Scientist: The target is a response regulator from Leptolyngbya sp. FACHB-16.

Target sequence: MLQNVLLVAEDNPDDRLLMQHAWSHRPHVQLFLVEDGEEVIDFLAHQGTYTQSDSFPRPDLILLDLRMPRRNGFEVLEALKKHPDWKAIPIVVVTTSNAVEDVYRAYELGANSYISKPQTIQEIFELADSLDQYWFGRACLPRKLHSNLFSSDR

Starting minibinder sequence: MLSVAEYEGLNFDEIGREAIKTYREARNNPEIRREFRKLLRRLIRVFRKKGEEETVWILEWLLSLL

Folding the sequences together gives this model.
Amino acid sequence: MLQNVLLVAEDNPDDRLLMQHAWSHRPHVQLFLVEDGEEVIDFLAHQGTYTQSDSFPRPDLILLDLRMPRRNGFEVLEALKKHPDWKAIPIVVVTTSNAVEDVYRAYELGANSYISKPQTIQEIFELADSLDQYWFGRACLPRKLHSNLFSSDR
Amino acid sequence: MLSVAEYEGLNFDEIGREAIKTYREARNNPEIRREFRKLLRRLIRVFRKKGEEETVWILEWLLSLL
């Protein structure tokens, strides 16, 4: 079975390290961390530092913070969900905003979930466990289905 | 860089956050890296004796990155 590919956009370097730790003991998950919304686009388009497509595979799931420099999370979400090759990738918004209009707007733009950003290290670990159990344990993911369509048992 | 005694006064979240902050400084400074490795080894021994397994896990992980 292919590893599940998780792409996380997080601009805080301490939180990126905590995410790396939270996912480090899950051998079925290959984690990629990017610093902002432009890097999410670059990763998917194999641009900038992500040109080696074999090293930067298509994500099965994207965690996206709405509050990032250069290109805010709503702009990133909209761009991803309008793109014919990327719109099928599930996007979970993880952000500090609890504003009703932000929640509503994120779902209108195609977010698959909206989660309040954890405040403690223990909450980060618990969120990782919850996301892993549902998205990689129970959900049917488009990349996995694509791989099956090209298997030798057609 | 906090002392062992100062770390012992912190809760799990504070220990993890402080250690990560120091790790980021250590990445860019060989003198700090050397001293932080020594501190991490001492902290791991202290917290392992206390049975603080989650704290030991984060500290061992940071040590492995240095």

Colleague: All structures and binding outcomes here are computer predictions, not measurements.

Scientist: Is predicted binding gained or reduced with Asp13Ala and Ile58Met in the binder?

Colleague: Reduced. In the starting design, our template, Asp13 in helix 2 rests against the target's Thr120 and Ile121 and hydrogen-bonds to the Ile121 backbone. Ile58 in helix 4 meets the target's His21, Ile121 and Phe125. Alanine cannot make that side-chain bond, and methionine is more flexible than isoleucine. The variant has no reliable docked structure, and either substitution could be responsible.

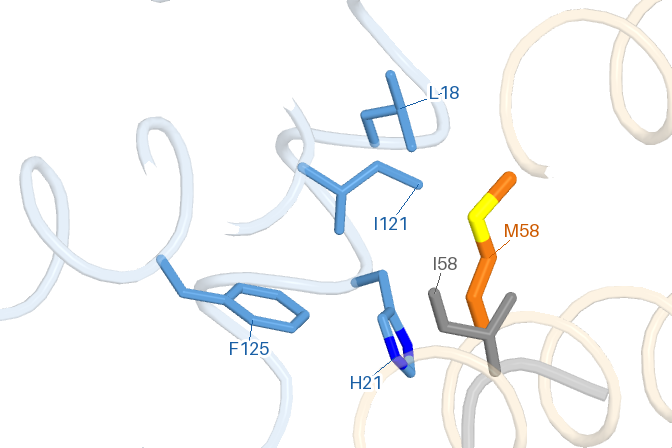
Ile58Met beside target Leu18, His21, Ile121 and Phe125, with the old side chain gray, the new one orange and target residues blue. In every panel, a dashed line is a polar contact in that particular model; some don't hold up in repeat predictions, and the text doesn't count them.

Scientist: How would Glu54Gln with Ile58Leu change modelled engagement with the target?

Colleague: It strengthens it, and this variant becomes the template. In helix 4, Glu54 only grazes the target's Phe125, while neutral Gln54 brushes Gln122 as well. Leu58 keeps the target's His21 and Ile121 but lets go of Phe125. Removing a charge or moving a branch point might improve the fit, though this pair cannot tell us which.

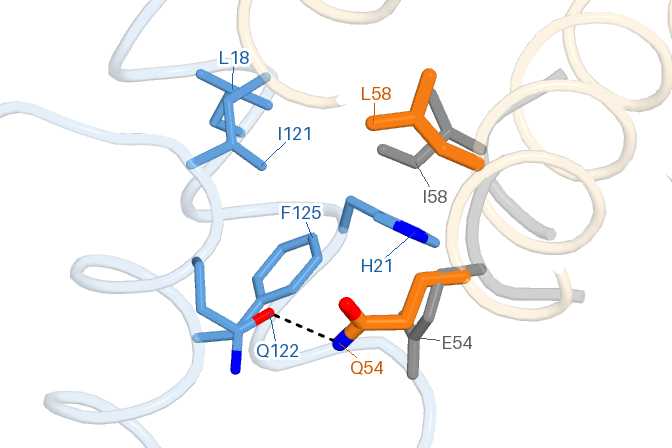
Ile58Leu and Glu54Gln near target His21, Ile121, Gln122 and Phe125.

Scientist: Is Ile20Leu with Arg24Thr expected to enhance or reduce affinity?

Colleague: Expected to reduce it. Both sit in helix 2. Leu20 keeps the target's Leu18 and trades Asp14 for Leu17. Arg24 lies along the target's Pro13 and Leu17 and forms a salt bridge with Asp14, which the short threonine hardly reaches. Losing that bridge and packing is a plausible cause, although leucine may contribute.

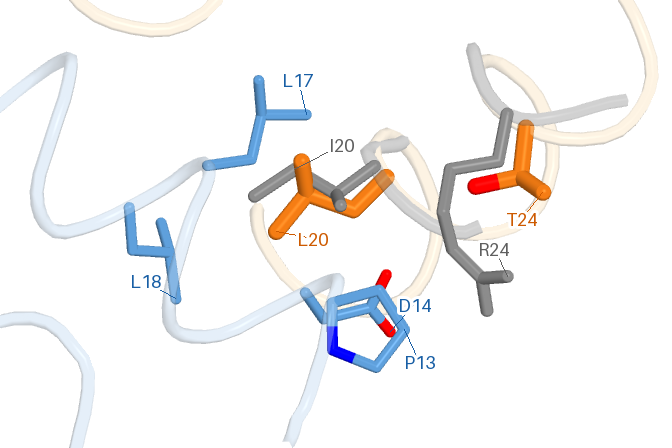
Ile20Leu and Arg24Thr with target Pro13, Asp14, Leu17 and Leu18.

Scientist: Would the Ile20Val variant be predicted to bind better or worse than the template?

Colleague: Far better, so it is the new template. Ile20 touches the target's Asp14 and Leu18, and valine, one carbon smaller, reaches Leu17 too. Meanwhile, the binder's Arg17 loses contact with target Ile121. My inference is that a compact hydrophobic side chain lets the helices seat together more comfortably.

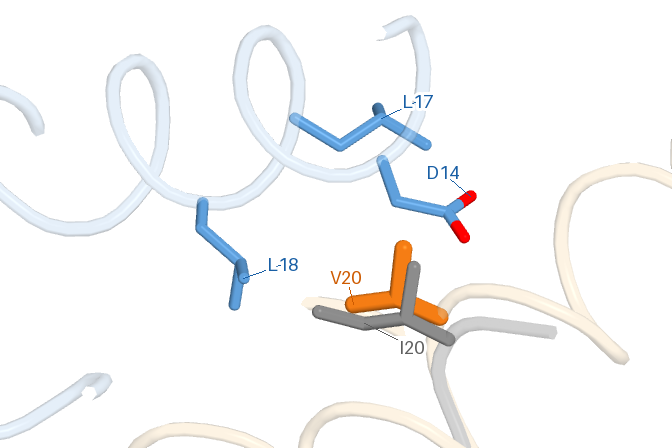
Ile20Val with target Asp14, Leu17 and Leu18.

Scientist: Does Leu2Lys make the binder less effective in the predictions?

Colleague: No, about equally effective, and the template stays. Position 2 is in a loop at the start of the binder, where neither leucine nor lysine has lasting contact with the target. That probably explains why the added charge matters so little.

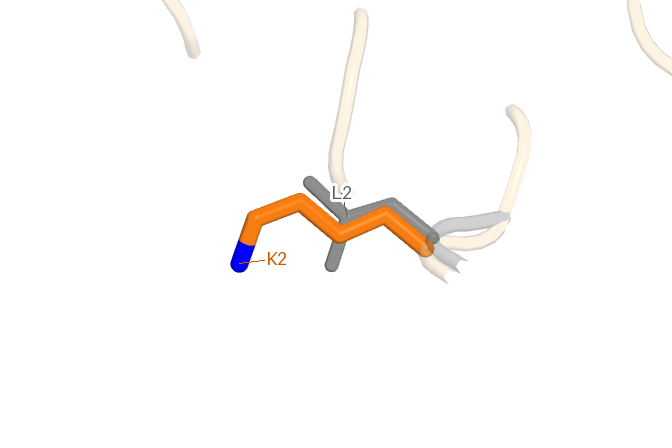
Leu2Lys, with no target residue close enough to draw.

Scientist: Where does Tyr23Phe fall: predicted stronger binder, weaker binder or no change?

Colleague: No real change, so we keep tyrosine. Either ring, projecting from helix 2, leans on the target's Leu17. The hydroxyl appears dispensable, as suits a contact with a hydrocarbon side chain.

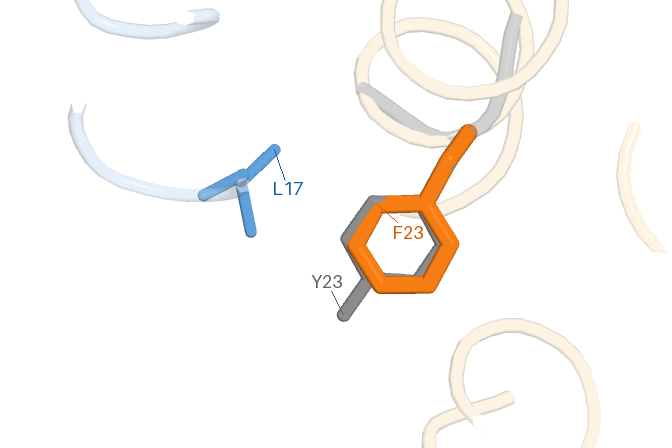
Tyr23Phe beside target Leu17.

Scientist: Is computed binding gained or reduced with Leu58Met?

Colleague: Reduced, and leucine stays. Leu58 touches both His21 and Ile121 on the target, whereas methionine holds only His21. Both side chains are hydrophobic, so the unbranched, flexible one may simply fit this space less well.

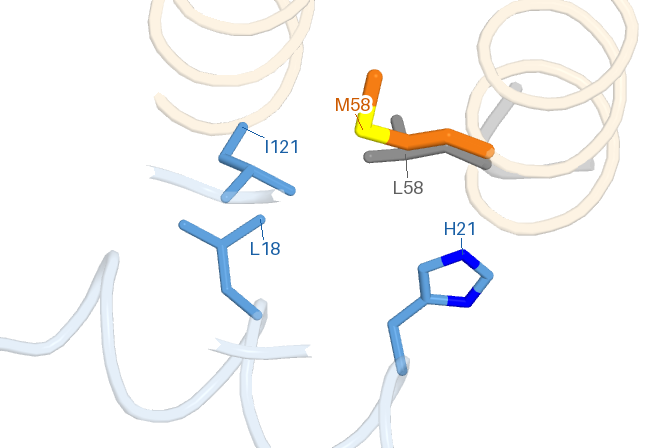
Leu58Met with target Leu18, His21 and Ile121.

Scientist: How would Phe12Asp change predicted engagement?

Colleague: It leaves it about the same, and the template keeps Phe12. That ring in helix 2 covers the target's Ile121 and Phe125, while aspartate makes no steady contact. The binder's Leu58 picks up target Leu18, which might compensate. Evidently a convincing hydrophobic contact need not be an essential one.

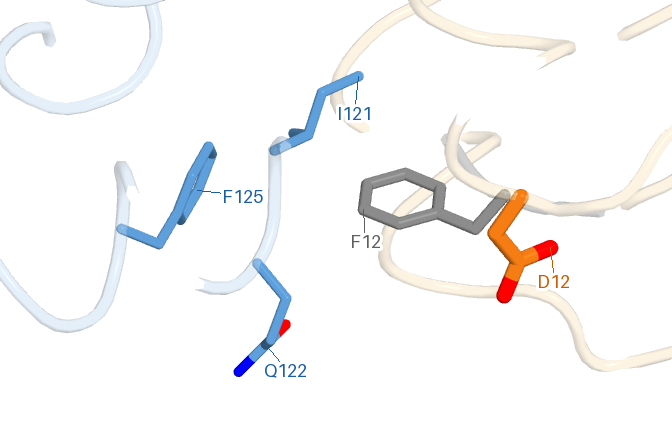
Phe12Asp near target Ile121, Gln122 and Phe125.

Scientist: Should Arg17Pro with Arg24Gln enhance or reduce expected affinity?

Colleague: Reduce it greatly. In helix 2, Arg17 forms a salt bridge with the target's Asp15, lies against Leu18 and hydrogen-bonds to the Gln119 backbone. Arg24 supplies the bridge to target Asp14. The substitutions remove both positive charges facing those acids, and proline tends to disrupt helices. No dependable binding arrangement emerges, so I cannot separate these effects.

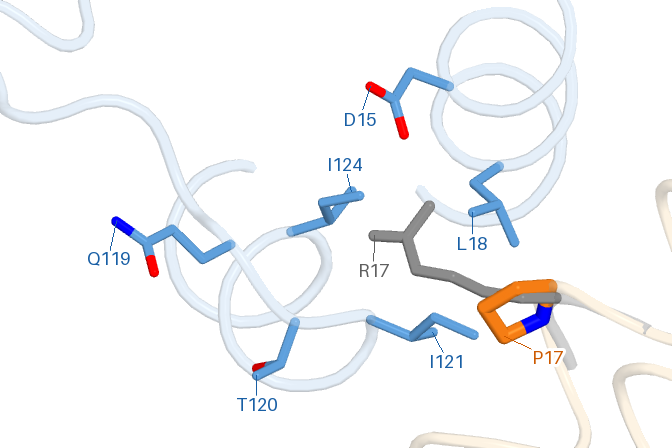
Arg17Pro, laid onto the template's pose, near target Asp15, Leu18, Gln119 and Ile121.

Scientist: Would a variant with Phe12Glu and Leu58Asn bind better or worse than the template?

Colleague: It is predicted to bind far worse. Phe12 meets the target's Ile121 and Phe125, and Leu58 meets His21 and Ile121. With both made polar, the variant's placement on the target is uncertain. Since aspartate is tolerated at 12, I suspect Asn58, but glutamate or the combined loss of hydrophobic packing could also matter.

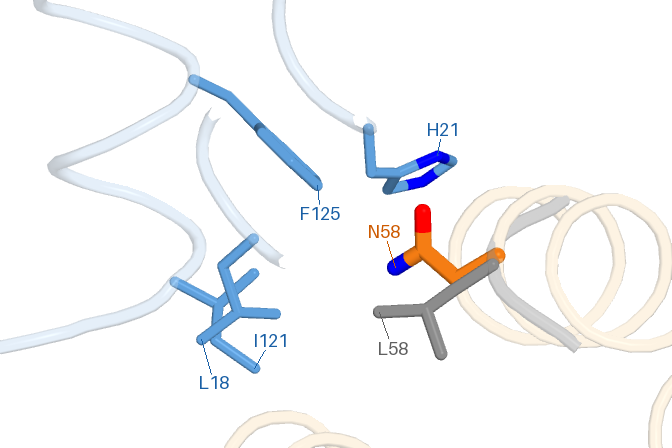
Leu58Asn, laid onto the template's pose, near target Leu18, His21, Ile121 and Phe125.

Scientist: Does Leu58Ile make the modelled binder less effective?

Colleague: Yes, far less, so Leu58 remains. Isoleucine keeps the target's His21 and Ile121 and adds Phe125, while the binder's Arg17 regains target Ile121. Those extra contacts don't explain the drop. Perhaps branching next to the backbone fits poorly here. This reversal suggests that leucine contributes to the earlier gain with Glu54Gln, although the template now also has Val20.

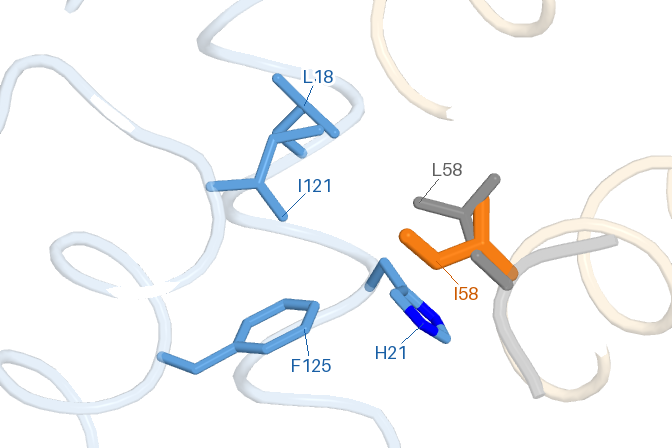
Leu58Ile with target Leu18, His21, Ile121 and Phe125.

Scientist: How would you classify Arg17Tyr with Trp57Ala: stronger, weaker or unchanged?

Colleague: A stronger predicted binder, and it becomes the template. Tyr17 gives up arginine's salt bridge to target Asp15 and its bond to the Gln119 backbone. Instead it hydrogen-bonds to Asp15 and nestles against the target's Asp14, Asp15, Leu18 and Ile121. A ring with a polar tip plausibly suits that mixed acidic and hydrophobic surface.

In helix 4, Trp57 contacts the target's His21, His25 and Phe125, with a hydrogen bond to His25, whereas alanine just skims His21. Tyrosine may outweigh that loss, or removing the bulk may itself help. Neither substitution is tested alone.

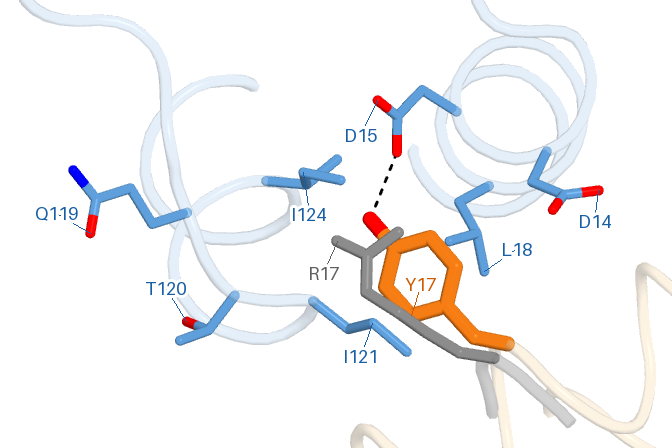
Arg17Tyr with target Asp14, Asp15, Leu18, Gln119 and Ile121.

Scientist: Is predicted binding gained or reduced with Lys21Arg and Glu31Lys?

Colleague: Neither, and the template stands. Lys21 in helix 2 only just reaches the target's Asp14, and arginine turns that into a salt bridge. Position 31 in helix 3 stays clear of the target with either charge. The binder's Trp61 also loses target Ser24. The new bridge brings no net benefit, perhaps because the binder's Arg24 already pairs with that aspartate.

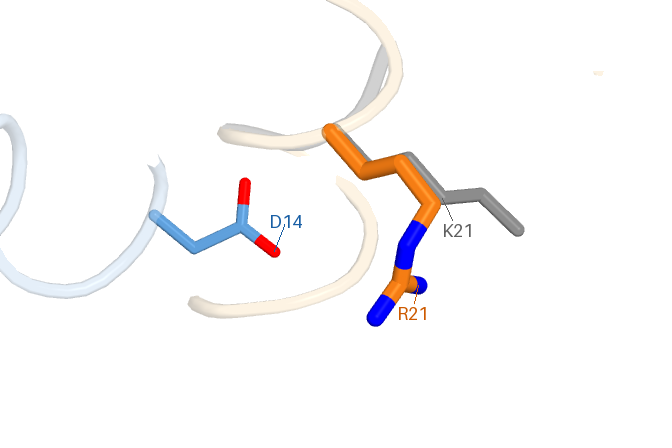
Lys21Arg beside target Asp14.

Scientist: How would Arg33Lys with Val46Thr change computed engagement?

Colleague: It stays about level, so neither is carried forward. Both positions are in helix 3 and lack stable target contacts before and after. The binder's Gln54 slips off target Phe125, apparently at little cost.

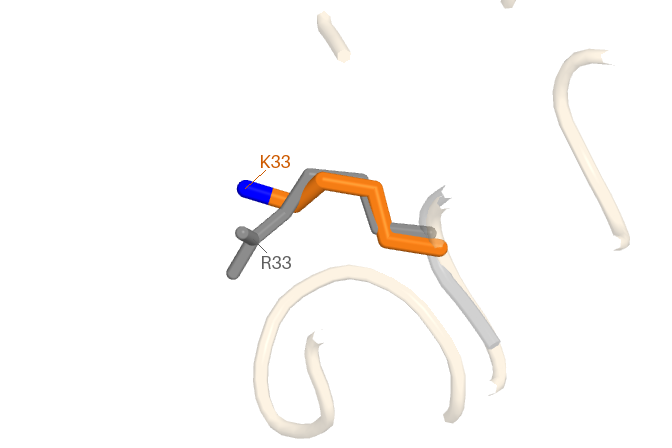
Arg33Lys, with no target residue close enough to draw.

Scientist: Is Asp13Ser with Ala57Lys expected to be affinity-enhancing or affinity-reducing?

Colleague: Strongly reducing, by prediction. Ser13 preserves aspartate's hydrogen bond to the target's Ile121 backbone but loses the contact with Thr120. Lys57, like alanine, only grazes target His21. These small differences don't readily explain so large a decline. A charged carboxylate may accept the backbone bond better than serine does, or lysine may be unwelcome near the histidine.

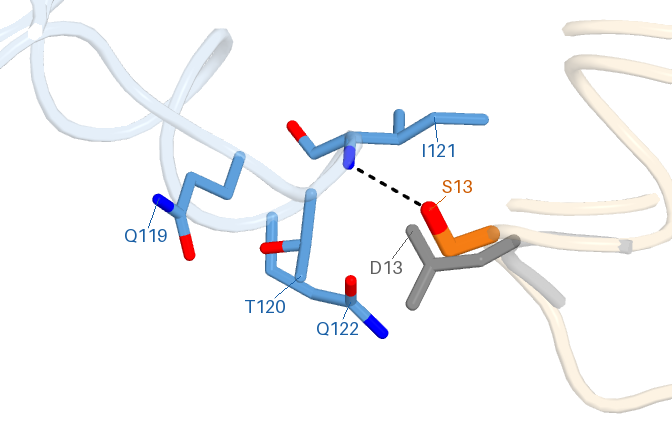
Asp13Ser near target Gln119, Thr120, Ile121 and Gln122.

Scientist: Would the Arg37Lys variant bind better or worse than the template?

Colleague: About the same in the predictions, so arginine stays. This helix 3 position keeps its positive charge, and neither side chain settles against the target.

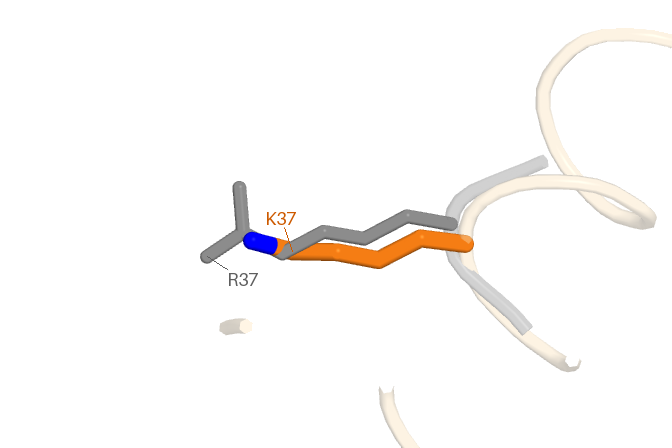
Arg37Lys, with no target residue close enough to draw.

Scientist: Which design is best overall?

Colleague: The one carrying Arg17Tyr, Ile20Val, Glu54Gln, Trp57Ala and Ile58Leu. It is predicted to bind far better than the starting design, with a confidently modelled interface.

Final sequence: MLSVAEYEGLNFDEIGYEAVKTYREARNNPEIRREFRKLLRRLIRVFRKKGEEQTVALLEWLLSLL

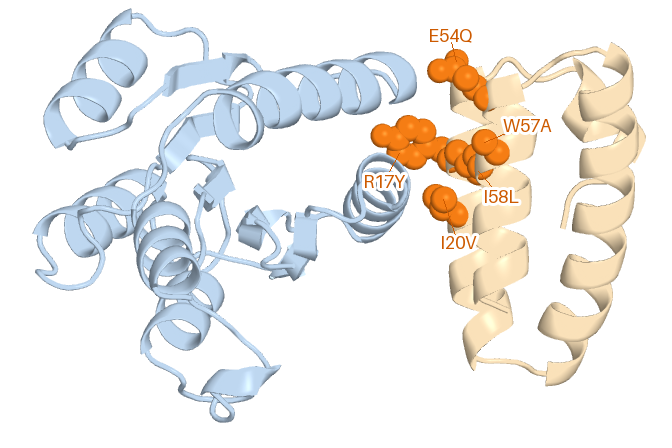
The whole final complex, with the target pale blue, the binder pale orange and side chains that differ from the start as orange spheres.

Scientist: What does this target want from a binder?

Colleague: The predictions favor hydrophobic side chains of particular shapes on binder helices 2 and 4. The clearest preferences are compact valine at 20, against the target's Asp14, Leu17 and Leu18, and leucine at 58, beside target His21. An aromatic ring at 23, either tyrosine or phenylalanine, covers target Leu17. Trp61 spans the target's Leu17, Gln20, His21 and Ser24, though it is never varied.

Around that packing, the favored design places polar partners: Tyr17 for target Asp15, Arg24 for target Asp14, Asp13 for the target's Ile121 backbone and Gln54 for target Gln122. The evidence for these, and for a small residue at 57, comes only from paired substitutions. Position 12 tolerates aspartate, and the tested changes in helix 3 and the opening loop make little difference.

The predictions argue against isoleucine or methionine at 58 and the larger isoleucine at 20. Less certainly, they disfavor asparagine at 58, proline at 17, lysine at 57 and replacing Asp13 or Arg24. Extra contacts alone do not ensure better predicted binding here, where side-chain shape seems to count for more.